A tyrosine on a helix of the target, a HicA-family addiction module toxin from Candidatus Taylorbacteria, marked the site addressed by a 124-residue nanobody. The site also took in neighbouring helical residues, a strand and the N-terminus. All structures and outcomes were computed, with no binding measured in the laboratory.

Target sequence, possibly a single domain: MRIKLTNFTPDDVLAMFMRLGGFKISQGSKHIKVTHTTSGKATTIPRHSRVDPYILRSIINHFIVKELGYKIDDVYSSLKKQTKSLTR

Starting nanobody: EVQLVESGGGLVQPGGSLRLSCAASGRTGSTFAKGWYRQAPGKGRELVAGIDVDDDITGYADSVKGRFTISRDNAKNTLYLQMNSLRPEDTAVYYCAFFLDYDPGGTFIPYSYWGQGTLVTVSS

Backbone model:
Amino acid sequence: MRIKLTNFTPDDVLAMFMRLGGFKISQGSKHIKVTHTTSGKATTIPRHSRVDPYILRSIINHFIVKELGYKIDDVYSSLKKQTKSLTR
Amino acid sequence: EVQLVESGGGLVQPGGSLRLSCAASGRTGSTFAKGWYRQAPGKGRELVAGIDVDDDITGYADSVKGRFTISRDNAKNTLYLQMNSLRPEDTAVYYCAFFLDYDPGGTFIPYSYWGQGTLVTVSS
């Protein structure tokens, strides 16, 4: 199932980067820029929407794991899903 | 630059079927995934079905599993959504999206192209 990365916010993704370590945050106009400190490589996170599942999967698989060499298990351990338990 | 044009929407009775098409033009070679989304009146846009380009693994929202099928025809550069057993709650504007990565010299930008949408109305 490739739709499991739903309902993550930009703050959830930012916290994932901080838990992983090796990243710094800088301000953008409509985006948060996350820079990998040793390589200087960066990505962006939108400030005002839920993160699209395919966008998040690309950041995880293609940027963090493939390009930067982090282990996928460490990434998923660092990613906390927002839990919705509210009933009407 | 990629342009996506959806077609095949319309008015259909409950229990009916429609096939949506998404014709792509331009440079699509870096696409890693394609999807169909929908947005009902007063609601947010949701992912309905997706397909991975390199292995054709598909995924569906629970509300459409068993009724909708995503497929593609690479020769025509076209993405499809076959919708069967339609229900009034499937009424929405349907959008296709293509996802790709763009990395211009050290800034990784996951990127998406979107069509204009095609309206599907399921009503008696």

Numbering ran sequentially along each chain, without an antibody scheme. In the starting model, the nanobody's CDR1 and framework met the helical surface around target Tyr54, CDR2 faced target Arg2 and Arg57, and CDR3 reached across to the strand. Each variant was made from the best design so far and compared with it. All substitutions were in the nanobody.

## Positions 101 and 103

With Asp101Asn and Asp103Gly in CDR3, the modelled interface deteriorated. Asn101 kept the aspartate's hydrogen bonds to target Ser58 and His62, while Gly103 removed a negative charge from beside target Glu67 and made no lasting contact. These contacts did not explain the decline.

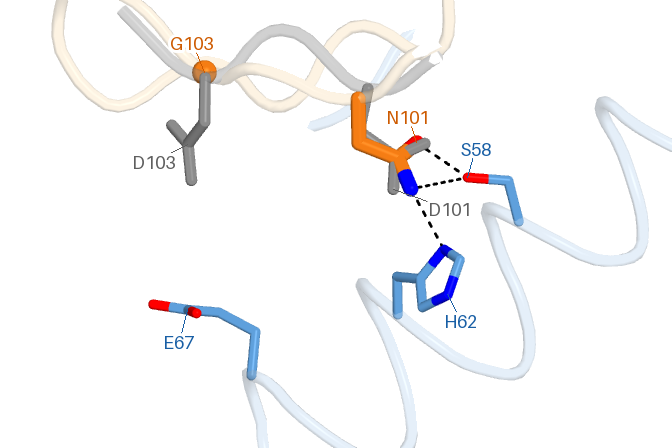
Asp101Asn and Asp103Gly near target Ser58, His62 and Glu67, with old side chains gray, new ones orange and target residues blue. Here and below, any dashes link polar atoms that lie close in one sampled model; the discussion ignores those that don't recur across predictions.

## Positions 99 and 111

Phe99Ala and Tyr111Ala in CDR3 caused a large deterioration of the modelled interface, leaving no reliable pose. Phe99 had rested against target Asp52, Tyr54 and Ile55, whereas Tyr111 only grazed Ile55. Losing the more engaged ring was the likelier cause, though the pair was not separated.

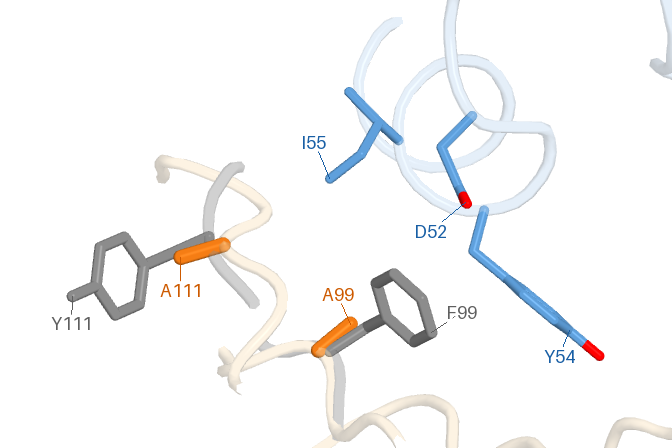
Phe99Ala and Tyr111Ala overlaid on the earlier pose, with target Asp52, Tyr54 and Ile55.

## Position 33

Ala33Gly in CDR1 made the modelled interface deteriorate sharply. Alanine had packed against target Tyr54, which glycine hardly reached. A new backbone hydrogen bond from nanobody Lys34 to that tyrosine did not compensate, suggesting that the methyl group provided a close fit or steadied the loop.

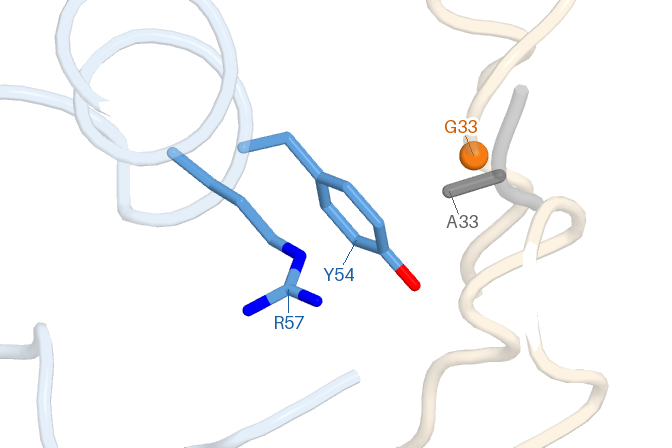
Ala33Gly beside target Tyr54 and Arg57.

## Position 57

The CDR2 substitution Ile57Leu led the modelled interface to deteriorate. Isoleucine had lain against target Arg2, but leucine made no persistent contact. Since the two are isomers, the branching of the side chain probably mattered.

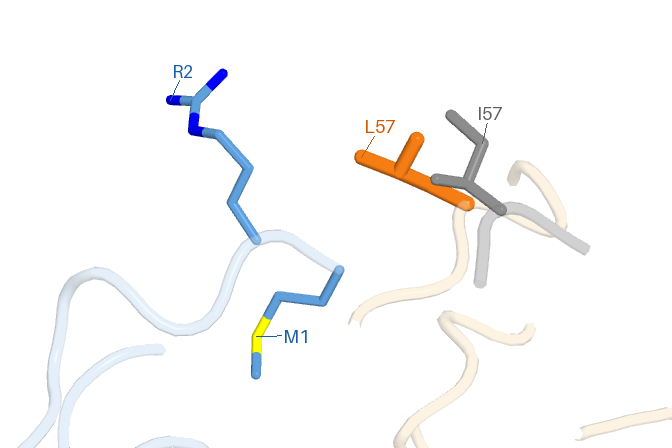
Ile57Leu near target Met1 and Arg2.

## Position 108

After Phe108Asn in CDR3, the modelled interface deteriorated greatly and no dependable pose emerged. Phenylalanine had packed against target Thr43, Ser58, His62 and Phe63, while its backbone hydrogen-bonded to target Ala42 and Thr43. A small polar amide presumably could not fill this space between strand and helix.

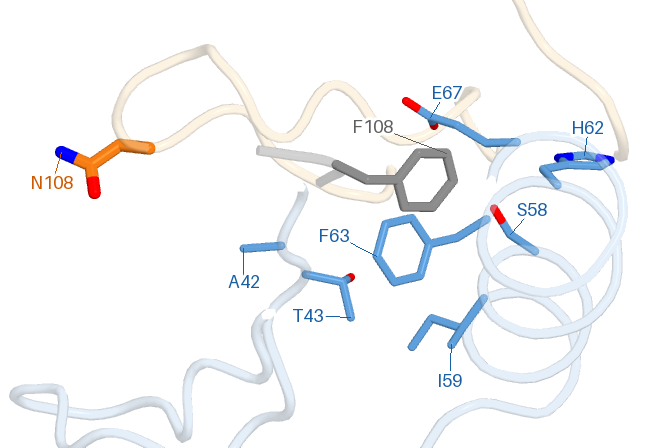
Phe108Asn overlaid on the earlier pose, among target Thr43, Ser58, His62 and Phe63.

## Positions 99 and 101

Combining Phe99Leu with Asp101Phe made the modelled interface deteriorate severely, and placement became uncertain. The pair removed both the ring beside target Tyr54 and the carboxylate that hydrogen-bonded to target Ser58 and His62. Phenylalanine cannot replace those bonds, although either change could have contributed.

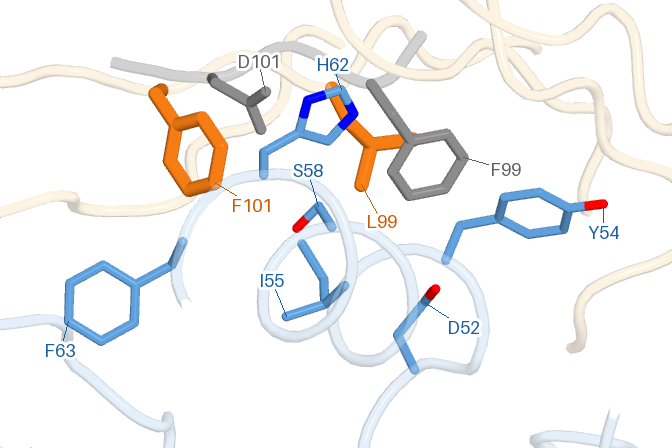
Phe99Leu and Asp101Phe with target Tyr54, Ile55, Ser58 and His62.

## Positions 59 and 106

Gly59Gln in CDR2 and Gly106Phe in CDR3 were combined, and the modelled interface deteriorated. Gly59 had only brushed target Ile3, whereas glutamine packed against and hydrogen-bonded to target Tyr54. Phe106 kept the backbone bond to target Ala42 and added packing on target Gly40 and Lys41. The added contacts left the decline unexplained.

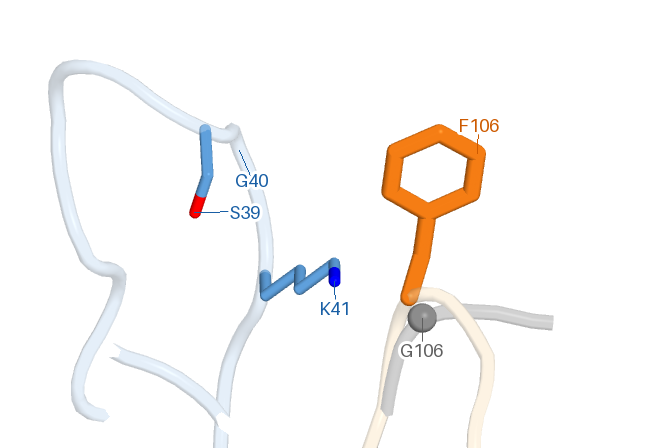
Gly106Phe beside target Ser39, Gly40 and Lys41.

## Positions 32 and 108

Phe32His in CDR1, together with Phe108Gln, brought a steep deterioration of the modelled interface and no trustworthy pose. Both phenylalanines had covered target Ser58 and His62. More polar replacements probably suited that shared surface poorly.

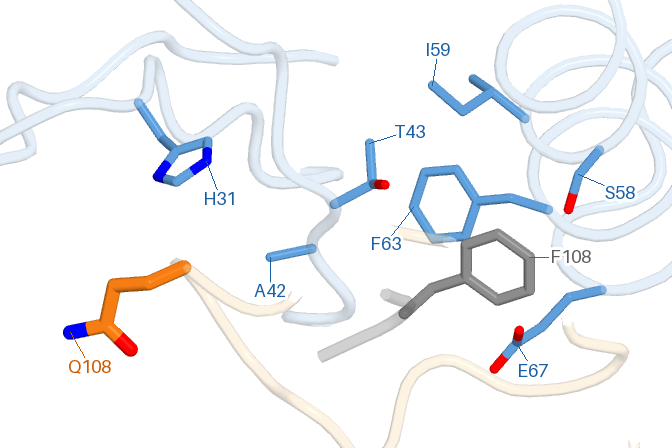
Phe108Gln overlaid on the earlier pose, near target Thr43, Ser58 and Phe63.

## Positions 32 and 33

Under Phe32Tyr and Ala33Phe, the modelled interface deteriorated greatly, without a well-defined pose. Phe32 had lain on target Ser58 and His62, and Ala33 on target Tyr54. A ring may have crowded the space that fitted a methyl group, but the added hydroxyl at 32 could also have interfered.

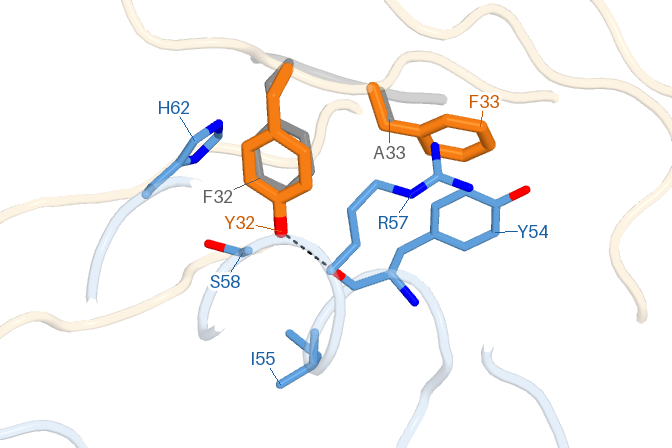
Phe32Tyr and Ala33Phe near target Tyr54, Ser58 and His62.

## Positions 55 and 110

Asp55Thr in CDR2 and Pro110Glu in CDR3 produced a large deterioration of the modelled interface, with no reliable placement. Aspartate had formed a salt bridge with target Arg2, and proline had packed on target Ile55 and Ile59. Placing a charge against those isoleucines while freeing the loop's backbone was a plausible cause.

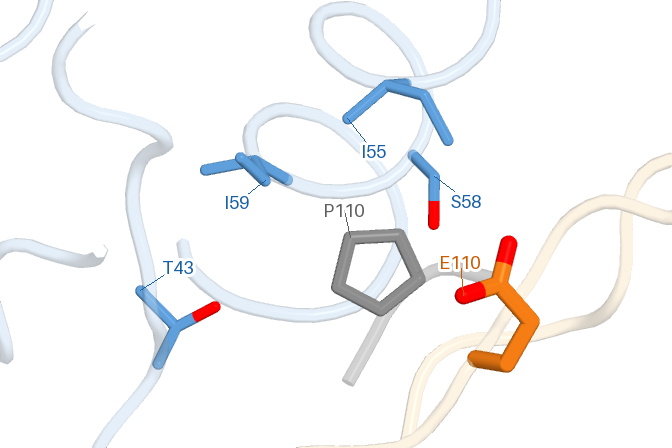
Pro110Glu overlaid on the earlier pose, beside target Ile55 and Ile59.

## Position 52

With Asp52Glu in CDR2, the modelled interface improved, and this variant became the best design so far. Aspartate had formed salt bridges with target Arg2 and Arg57 and packed on Arg2. Glutamate kept only the Arg57 bridge, and nanobody Asp55 also lost its bridge to Arg2. The longer side chain may have met Arg57 more comfortably, but the contacts alone did not account for the gain.

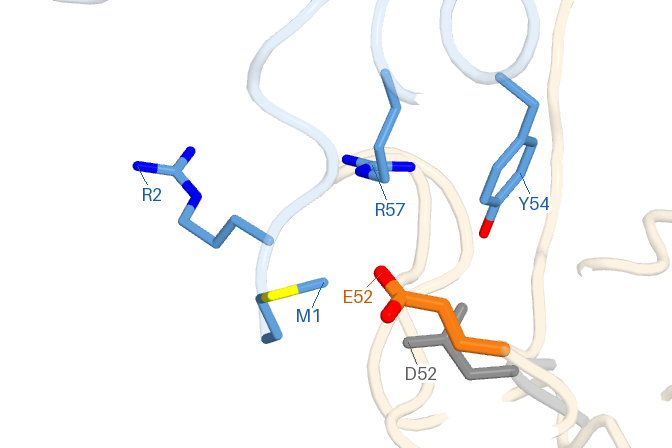
Asp52Glu near target Arg2, Tyr54 and Arg57.

## Positions 50 and 106

Adding Gly50Glu in CDR2 and Gly106Ala made the modelled interface deteriorate sharply, leaving the pose unresolved. Gly50 had lightly touched target Tyr54, and Gly106 had bonded to the backbone of target Ala42. Because position 106 had kept that bond even as phenylalanine, a bulky charge beside Tyr54 seemed the likelier problem.

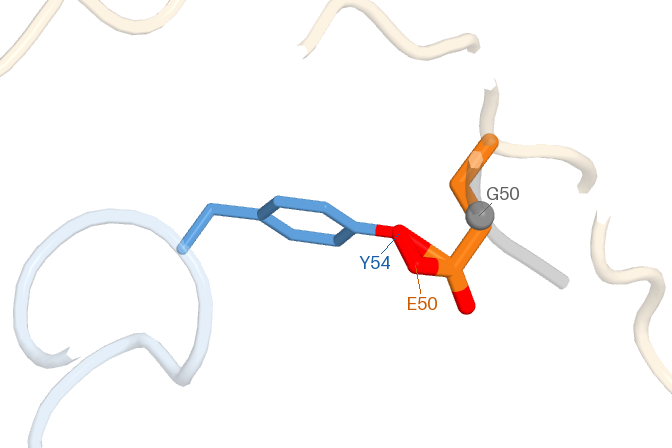
Gly50Glu beside target Tyr54.

## Positions 99 and 108

For Phe99Leu with Phe108Leu, the modelled interface deteriorated. The pose shifted, and Leu99 only skimmed target Asp52, Tyr54 and Ile55. Leu108 gave up target Ala42, Ser58 and His62, packing instead on target Lys41, Phe63 and Glu67. Nanobody Phe32 lost its packing and Asp101 its hydrogen bond at His62, although new contacts arose elsewhere. Leucines apparently replaced the rings only in part.

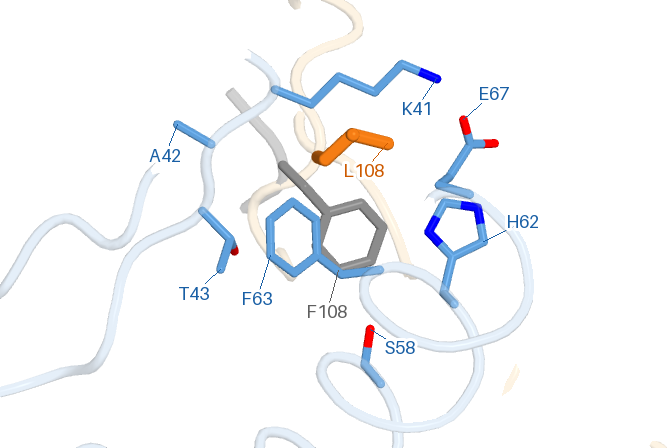
Phe108Leu among target Lys41, Thr43, Phe63 and Glu67.

## Positions 32 and 108 again

Phe32Met and Phe108Arg resulted in a large deterioration of the modelled interface. Methionine still packed on target Ser58 and His62. Arginine gained a salt bridge with target Glu67 and a backbone bond to target Thr44, but lost the ring's packing on Ser58 and His62. The polar gains apparently could not offset the missing aromatic rings.

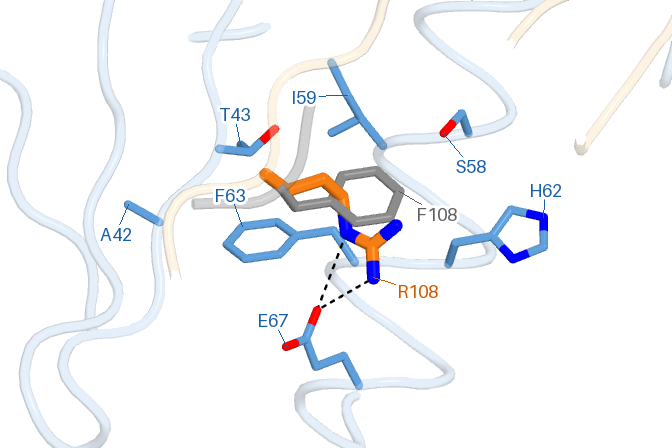
Phe108Arg among target Thr43, His62, Phe63 and Glu67.

## Positions 103 and 104

When Asp103Tyr and Pro104Asp entered CDR3, the modelled interface improved, and both were carried forward. Tyrosine replaced a like-charge encounter with a hydrogen bond to target Glu67, and nanobody Thr107 gained packing on target Thr43. Position 104 made no stable contact before or after. The new bond was a plausible cause, though altered loop shape could have contributed.

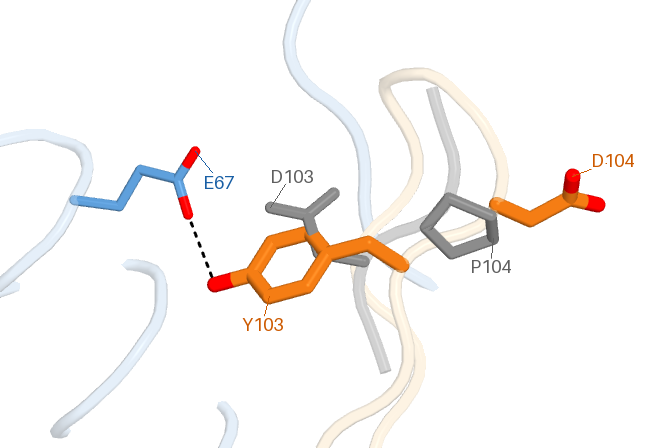
Asp103Tyr and Pro104Asp near target Glu67.

## Positions 106 and 111

Gly106Ser with Tyr111Glu improved the modelled interface, giving a new best design so far. Serine kept the backbone bond to target Ala42, and glutamate, like tyrosine, only grazed target Ile55. Nanobody Phe108 gained a backbone bond to target Thr44 and packing on target Ile59, while Pro110 left target Ser58. The benefit therefore seemed indirect, perhaps from CDR3 settling along the strand.

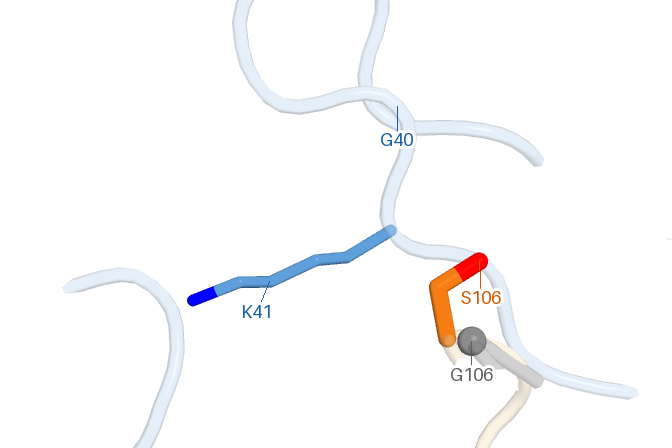
Gly106Ser near target Gly40 and Lys41.

## Positions 99 and 109

Phe99Asp and Ile109Val in CDR3 caused the modelled interface to deteriorate severely, with no credible pose. Ile109 had scarcely met target Thr44, so suspicion fell on position 99. There a carboxylate replaced the ring against target Tyr54 and Ile55, and could have repelled target Asp52.

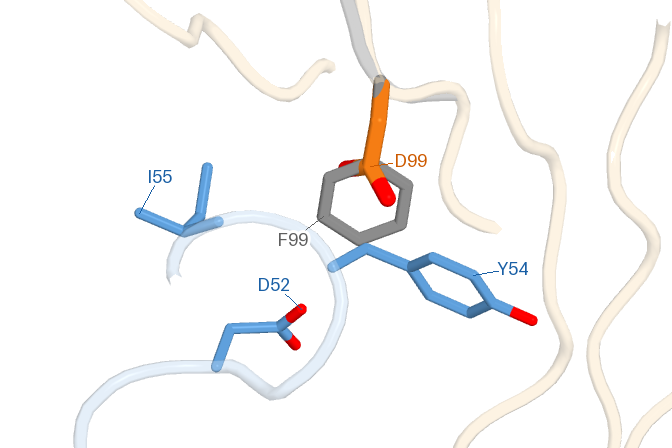
Phe99Asp overlaid on the earlier pose, with target Asp52, Tyr54 and Ile55.

## Positions 108 and 109

With Phe108Lys and Ile109Leu, the modelled interface deteriorated greatly. Lysine kept the backbone bonds to the strand and hydrogen-bonded to target Ser58, but lost the ring's packing on target Thr43, Ser58, Ile59, His62 and Phe63. Leu109 packed more closely on target Thr44, while nanobody Pro110 lost target Ile59. Strand pairing appeared insufficient without the ring.

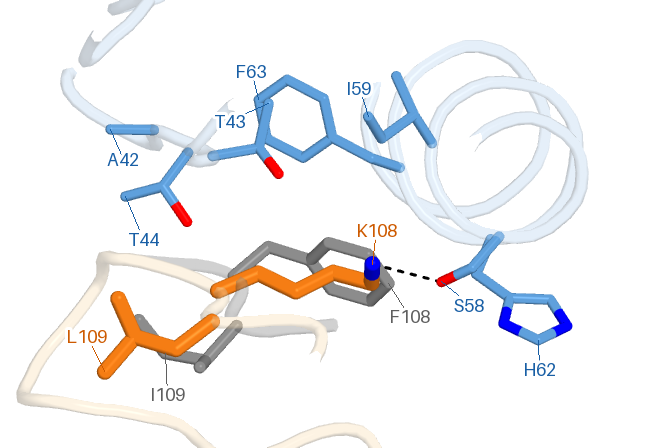
Phe108Lys and Ile109Leu near target Thr43, Thr44, Ile59 and Phe63.

## The resulting design

The best design overall carried Asp52Glu, Asp103Tyr, Pro104Asp, Gly106Ser and Tyr111Glu. Its modelled interface was confidently predicted and greatly improved over the start.

Final nanobody: EVQLVESGGGLVQPGGSLRLSCAASGRTGSTFAKGWYRQAPGKGRELVAGIEVDDDITGYADSVKGRFTISRDNAKNTLYLQMNSLRPEDTAVYYCAFFLDYYDGSTFIPESYWGQGTLVTVSS

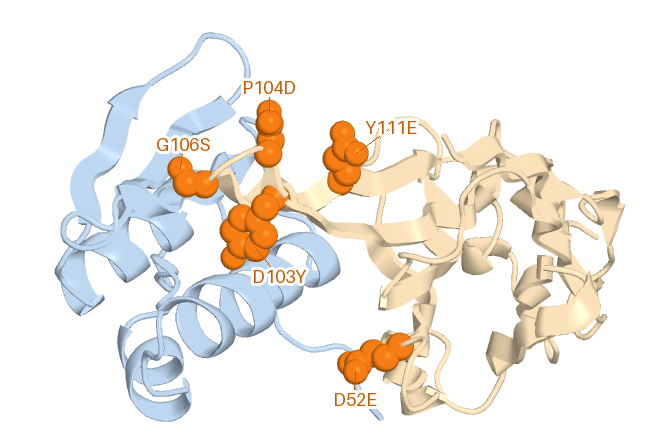
The final complex, with the target pale blue, the nanobody pale orange and side chains differing from the start as orange spheres.

The predictions favored a nonpolar core: nanobody Phe108 between the target's strand and helix, Ala33 against target Tyr54, Phe99 on target Tyr54 and Ile55, Phe32 on target Ser58 and His62, and Pro110 on target Ile55 and Ile59. Of these, only positions 33 and 108 were tested alone, as was the preference for isoleucine over leucine at 57.

Around that core, they favored nanobody Glu52 pairing with target Arg57, Asp101 hydrogen-bonding to target Ser58 and His62, and Tyr103 offering a hydrogen bond to target Glu67. The backbone at nanobody positions 106 and 108 paired with target Ala42 and Thr44.

The predictions disfavored polar or charged replacements in the core, glycine at 33 and, less certainly, bulk at 33 or 50. Extra hydrogen bonds or salt bridges did not rescue variants that had given up core packing.